# Designing a minibinder against a Sneathia HTH protein

A surface that mixes hydrophobic side chains with charges and exposed backbone poses a chemical problem: a binder has to cover the greasy parts without burying polar groups unpaired. The site on this target, an HTH cro/C1-type domain-containing protein from Sneathia, was such a surface. All structures and binding effects described here were predicted by computation, not measured in a laboratory.

Target sequence: MKYKYQNLKDTIKEKGYMLEYIARELGISPITLNSKIKGTCPFKLPEMYKIIDTLDLKKEDILNIFFEIKSH

Starting binder, 80 residues: SEEVRKKFLEIMEEDLPQLRKLAKKYGLSYEELKQLTVKQIGKIIQYERKQKGEPLNEKEVKEVTKELEKLYDEFMKKNQ

In silico complex, binder last:
């Protein structure tokens, strides 16, 4: 359990994006994005919105990635 | 506390339109949007306290979370 947002990291890979591309979309460095995915630095709300839109996440993905909520 | 309220209002006044857009686009309920928002603001507060050398303990984290939930409900009622 090396990354707090491992599901996010996996989803980025599965959708075929490079982390560098996602970082550019957020307006942050790849090093900073990696820190946020690890959980060392918190995501800002606009950064979360941009990730959600860029990846075209579904509601269930949003909840699983950012809330760590398990339904039932 | 004044610290929590000030940070909450700073974020909400800037982000409310985007939060509403997110909820509408993805069909988030009031409670789902509230949980997303409160948890993220709480993480930001915890991070800022850690950077100052004044980290919140587990009890204080729970208290901040409850305060943020109350502030969220009050804010959204006023801003309908």
């Amino acid at each position: 359990m090396k990354y707090k947002y491992q599901n996010l990291k996996d989803t980025i890979k599965e959708k075929g994006y490079m982390l560098e591309y996602i970082a550019r979309e957020l307006g942050i460095s790849p090093i900073t994005l990696n820190s946020k995915i690890k959980g060392t630095c918190p995501f800002k709300l606009p950064e979360m919105y941009k990730i959600i839109d860029t990846l075209d996440l579904k509601k269930e993905d949003i909840l699983n990635i950012f809330f760590e909520i398990k339904s039932h | 506390s004044e610290e929590v309220r000030k940070k909450f209002l700073e974020i909400m006044e800037e982000d409310l339109p985007q939060l509403r857009k997110l909820a509408k686009k993805y069909g988030l309920s009031y409670e789902e949007l509230k949980q997303l928002t409160v948890k993220q603001i709480g993480k930001i507060i915890q991070y800022e306290r850690k950077q100052k050398g004044e980290p919140l303990n587990e009890k204080e984290v729970k208290e901040v979370t409850k305060e943020l939930e109350k502030l969220y409900d009050e804010f959204m009622k006023k801003n309908q």

Each candidate was made from, and compared with, the best design so far, called the template. Residues belong to the binder unless identified as the target's.

## Q18W, Q40M and I44L

Gln18 in helix 1 lay against target Tyr49. In helix 2, Gln40 hydrogen-bonded to the target's Phe43 backbone and touched its Leu45 and Met48, while Ile44 met target Pro42. This candidate was expected to be a weaker binder. It could not be placed reliably on the target, so contacts offered no explanation.

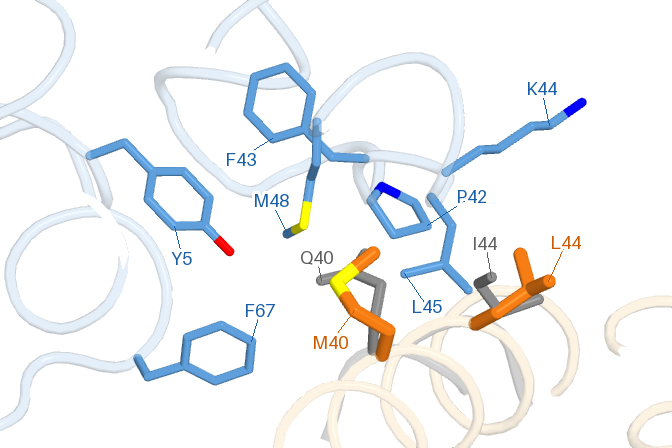
Q40M and I44L near target Pro42, Phe43 and Leu45, with old side chains gray, new ones orange and target residues blue. These views use one predicted model apiece and draw its polar contacts as dashes; a bond that most other predictions lack is treated as absent in the text.

## D15Y, L28Y and L36I

Asp15 in helix 1 touched target Leu45 and Pro46, loop residue Leu28 met target Lys59, and Leu36 in helix 2 covered target Met48 and Phe67. Weaker binding was predicted. The modelled complex was too uncertain to suggest a cause.

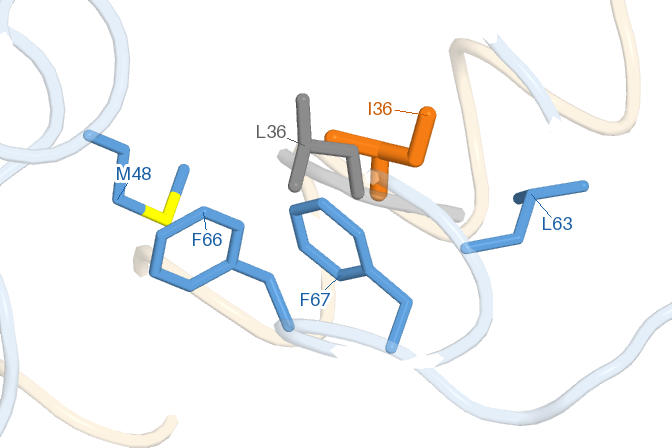
L36I beside target Met48, Leu63 and Phe67.

## L28F, Q40N and K43E

Leu28 reached only target Lys59, and Gln40 bonded to the target backbone. Lys43 in helix 2 hydrogen-bonded to target Tyr5 but sat near the positive target Lys4. Expected to be a stronger binder, this candidate became the template.

Phe28 spread across target Lys59, Ile62, Leu63 and Phe67, Asn40 kept the backbone bond, and Glu43 formed a salt bridge with target Lys4. Fuller hydrophobic packing and the switch from repulsion to attraction plausibly both helped.

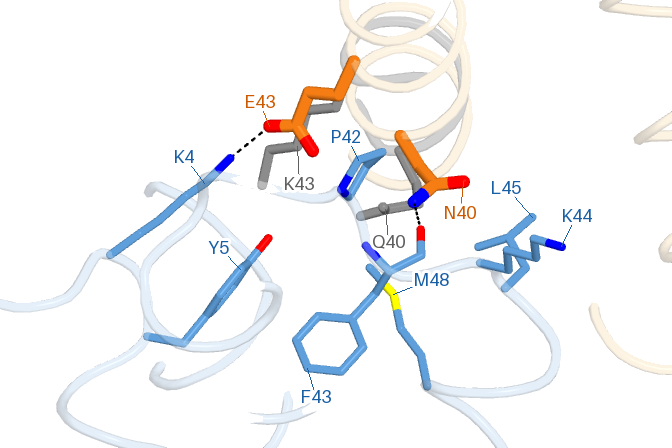
Q40N and K43E with target Lys4, Tyr5 and Phe43.

## D15N

Asp15 rested against target Leu45 and Pro46. With this single change, the design was expected to be a much stronger binder, and it became the template.

Asn15 still touched target Leu45 and gained a hydrogen bond to target Tyr49, while binder Leu19 settled against both. A neutral amide probably cost less than a carboxylate to shield from water on this largely nonpolar patch.

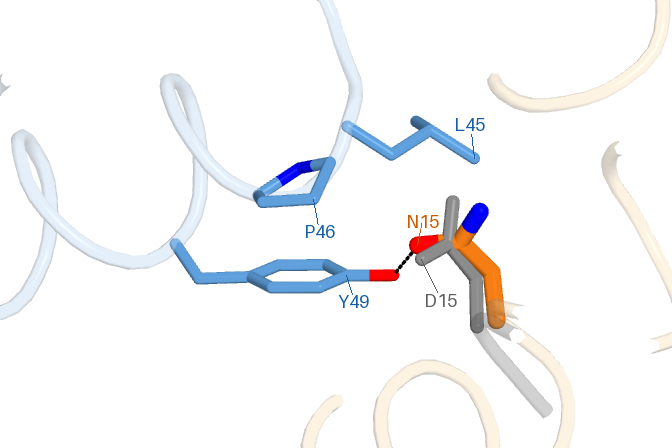
D15N beside target Leu45, Pro46 and Tyr49.

## L19M, K25R and N40Y

In helix 1, Leu19 covered target Leu45 and Tyr49, and Lys25 had no lasting partner. Asn40 bonded to the target's Phe43 backbone. The prediction was for much weaker binding.

Arg25 paired with target Asp53 and Met19 still touched target Leu45. Tyr40 lay on target Leu45 and Met48 without the backbone bond, and Asn15 lost its hydrogen bond too. These losses may have outweighed the new salt bridge.

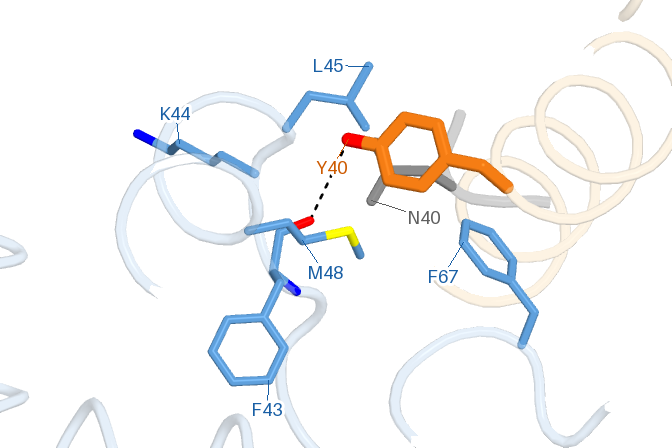
N40Y near target Phe43, Leu45 and Met48.

## F28L

Phe28 spanned target Lys59, Ile62, Leu63 and Phe67. Restoring leucine was expected to give a weaker binder. Leu28 kept only target Lys59, and this isolated change suggested that the ring's reach into the hydrophobic patch mattered.

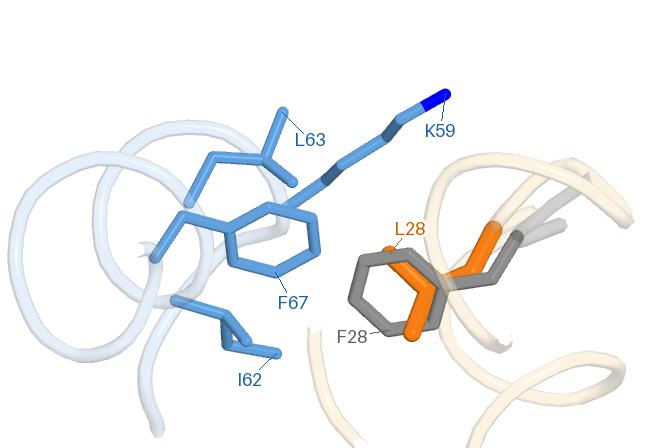
F28L with target Lys59, Ile62, Leu63 and Phe67.

## I11V, F28E and N40I

Ile11 in helix 1 grazed target Leu45, Phe28 covered the hydrophobic patch, and Asn40 held the target backbone. A much weaker binder was predicted.

The binder shifted, with Val11 and Ile40 both against target Leu45 and Glu28 disengaged. Glutamate's charge probably suited the patch poorly, and isoleucine's side chain could not form a hydrogen bond.

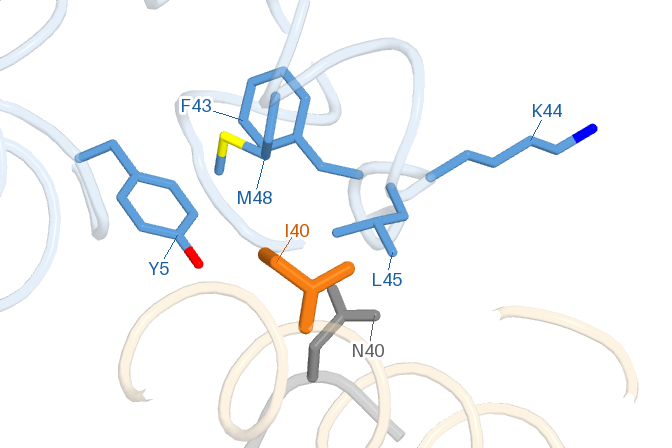
N40I near target Phe43, Lys44, Leu45 and Met48.

## L19R

Leu19 sat against target Leu45 and Tyr49. This change alone was expected to weaken binding greatly. Arg19 only brushed those residues, and Asn15 lost its bond to target Tyr49. The long, charged side chain apparently disrupted this cluster, and new salt bridges elsewhere did not compensate.

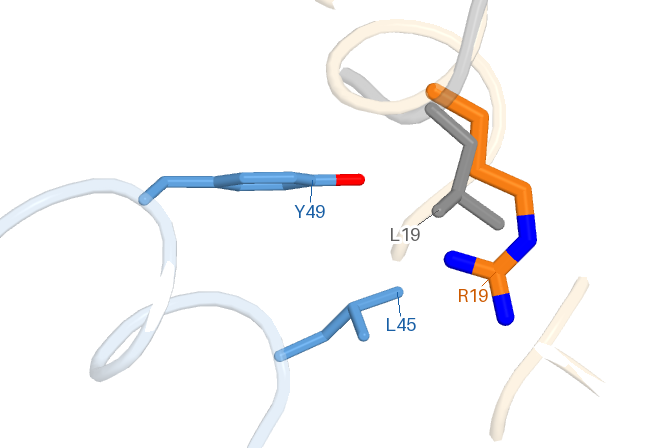
L19R beside target Leu45 and Tyr49.

## Q18R, R20K and I44H

Gln18 touched target Tyr49, Ile44 touched target Pro42, and Arg20 had no stable contact. The candidate was expected to bind more weakly.

Lys20 stayed free, Arg18 added contact with target Pro46, and His44 bonded to the target's Phe43 backbone. However, Asn15's hydrogen bond and Leu19's packing disappeared, perhaps costing more than was gained.

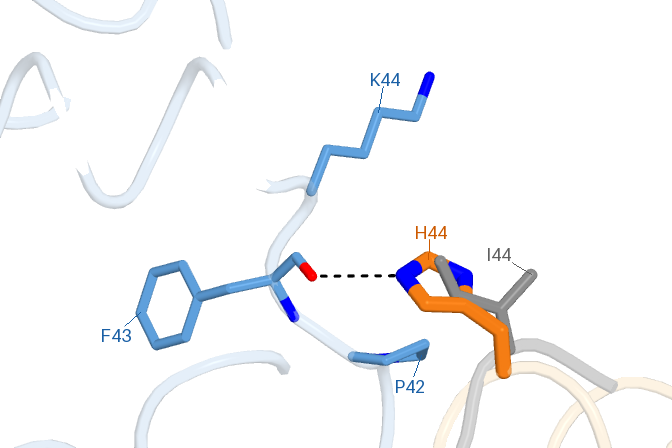
I44H with target Pro42, Phe43 and Lys44.

## G27Y, F28N and K39Y

In the loop, Gly27's backbone bonded to target Lys59 and Phe28 covered the hydrophobic patch. Lys39 in helix 2 lay near the like-charged target Lys4. Predicted binding fell.

Tyr39 hydrogen-bonded to target Lys4 and Tyr5, but neither Tyr27 nor Asn28 held the target. Releasing the loop likely outweighed that gain.

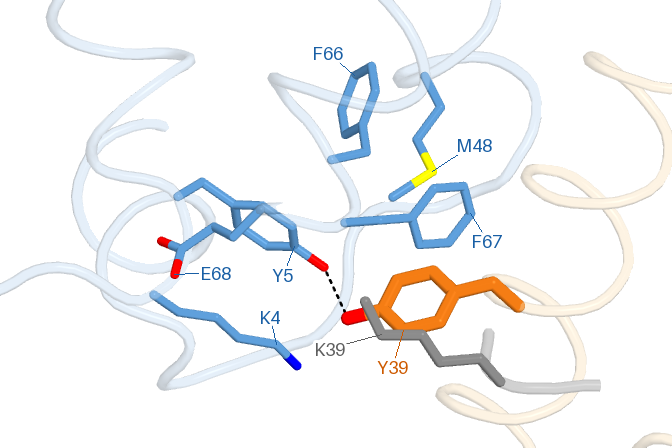
K39Y among target Lys4, Tyr5, Met48 and Phe67.

## F28L, K39N and Q80P

Phe28 lay on its patch, Lys39 was near target Lys4, and the terminal Gln80 had no regular partner. The result was expected to be a weaker binder. Neither Asn39 nor Pro80 engaged the target, and Leu28 again reached only target Lys59, which could by itself account for the decline.

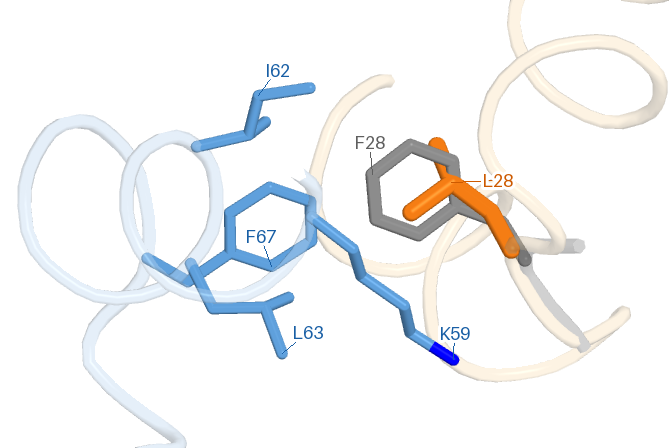
F28L near target Lys59, Ile62, Leu63 and Phe67.

## F28N, K39L and Y47L

Tyr47 in helix 2 rested on target Thr40, Cys41 and Pro42, while Phe28 covered its patch and Lys39 neighboured target Lys4. Binding was predicted to drop sharply.

In a shifted complex, Leu39 met target Phe67, but Asn28 lost contact and Leu47 kept only target Pro42. Removing both rings probably sacrificed too much packing.

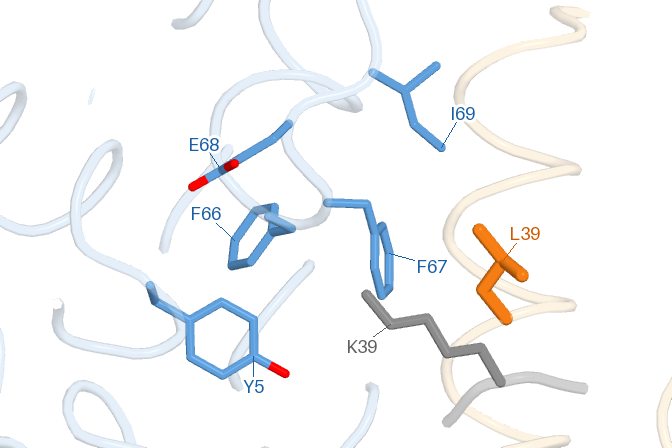
K39L near target Tyr5, Phe66 and Phe67.

## L19Y, E32Q and K39W

Leu19 touched target Leu45 and Tyr49, Glu32 in helix 2 paired with target Lys59, and Lys39 sat near target Lys4. This candidate was expected to be a far weaker binder.

Tyr19 retained leucine's partners and Trp39 lay against target Lys4 and Tyr5. Neutral Gln32, however, lost the salt bridge, and Asn15's hydrogen bond vanished. Either loss may have contributed.

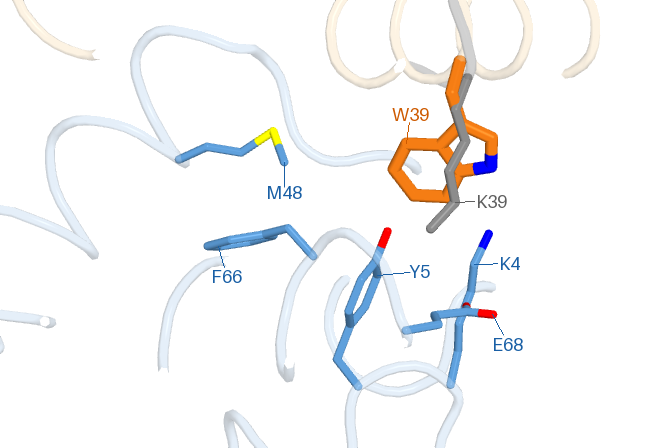
K39W beside target Lys4 and Tyr5.

## L19W, F28D and E43D

Leu19 and Phe28 occupied their nonpolar patches, and Glu43 paired with target Lys4. A weaker binder was expected.

Asp43 preserved the salt bridge, but the binder moved, Trp19 touched only target Tyr49, and Asp28 found no steady partner. Reduced hydrophobic coverage was a likely cause, along with lost hydrogen bonds at Asn15 and Gly27.

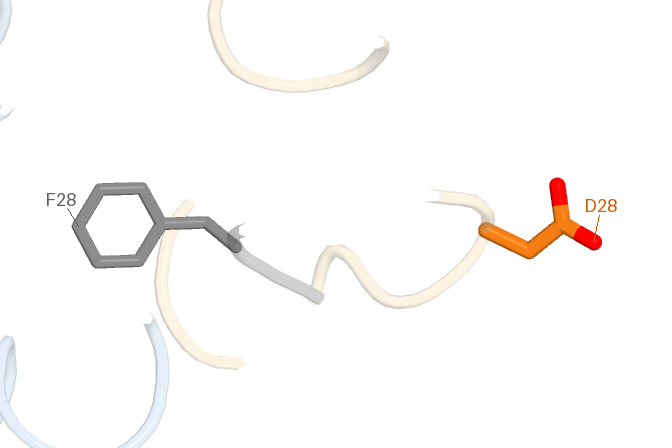
F28D with the old binder overlaid on the new pose and no target residue near enough to draw.

## G27E, K39M and Y47G

Gly27 bonded to target Lys59, Lys39 neighboured target Lys4, and Tyr47 covered target Thr40 through Pro42. Together, the changes were predicted to weaken binding greatly.

Glu27 kept the backbone bond, Met39 skimmed target Phe66 and Phe67, and Gly47 lost contact. Glycine removed the ring's packing and may have loosened the helix. Asn15's hydrogen bond was also lost.

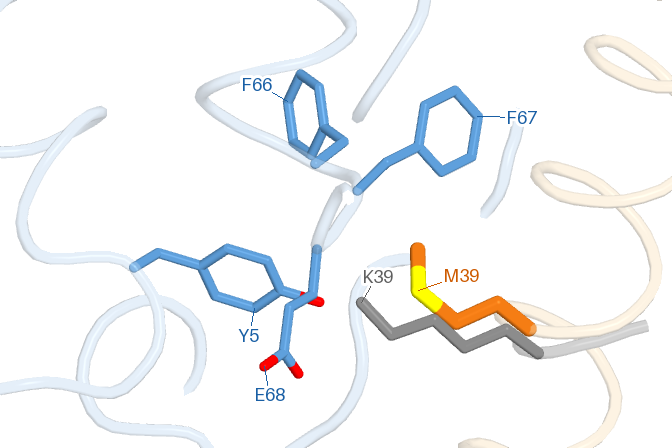
K39M near target Phe66 and Phe67.

## Y26F, K39N and I44Q

Tyr26, at the end of helix 1, nestled against target Ile52, Lys58, Lys59 and Ile62. Lys39 lay near target Lys4, and Ile44 touched target Pro42. This candidate was expected to be a stronger binder and became the template.

Phe26 kept the same partners without a hydroxyl. Asn39 made no lasting contact but removed a like charge, and Gln44 added a bond to the target's Phe43 backbone while still touching its Pro42. Reduced repulsion and the extra bond may have helped, although no change was tested alone.

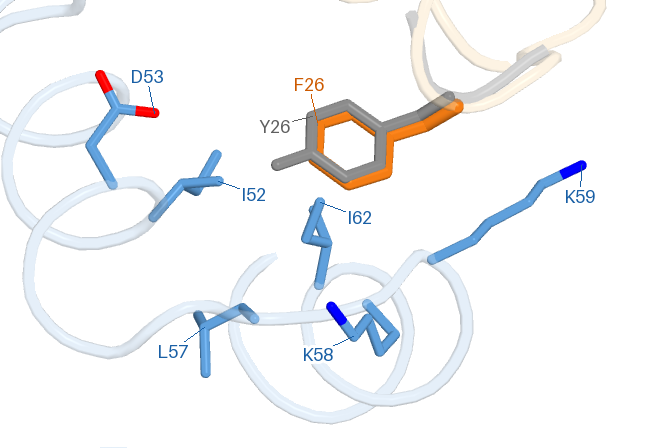
Y26F among target Ile52, Lys58, Lys59 and Ile62.

## What this target wanted from a binder

That last candidate was the best overall. Carrying D15N, Y26F, L28F, K39N, Q40N, K43E and I44Q, it had a confidently modelled interface and was expected to be a much stronger binder than the start.

Final sequence: SEEVRKKFLEIMEENLPQLRKLAKKFGFSYEELKQLTVNNIGEQIQYERKQKGEPLNEKEVKEVTKELEKLYDEFMKKNQ

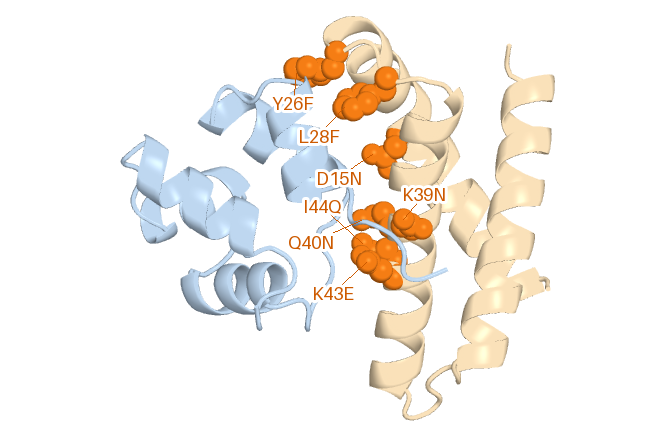
The final complex, with the target pale blue, the binder pale orange and side chains that differ from the start as orange spheres.

Against target Leu45 and Tyr49, the predictions favored a neutral amide at binder position 15 and leucine at 19. Around target Ile62, they favored phenylalanines at 26 and 28, and against target Pro42 they favored keeping Tyr47. Amides at 40 and 44 suited the target's Phe43 backbone, while glutamates at 32 and 43 matched target Lys59 and Lys4, respectively.

The predictions argued against arginine at 19 and leucine at 28. Less directly, because other changes came with them, they disfavored polar residues at 28, hydrophobic residues at 40 and smaller residues at 47. New contacts elsewhere never raised predicted binding when Asn15 lost its hydrogen bond to target Tyr49.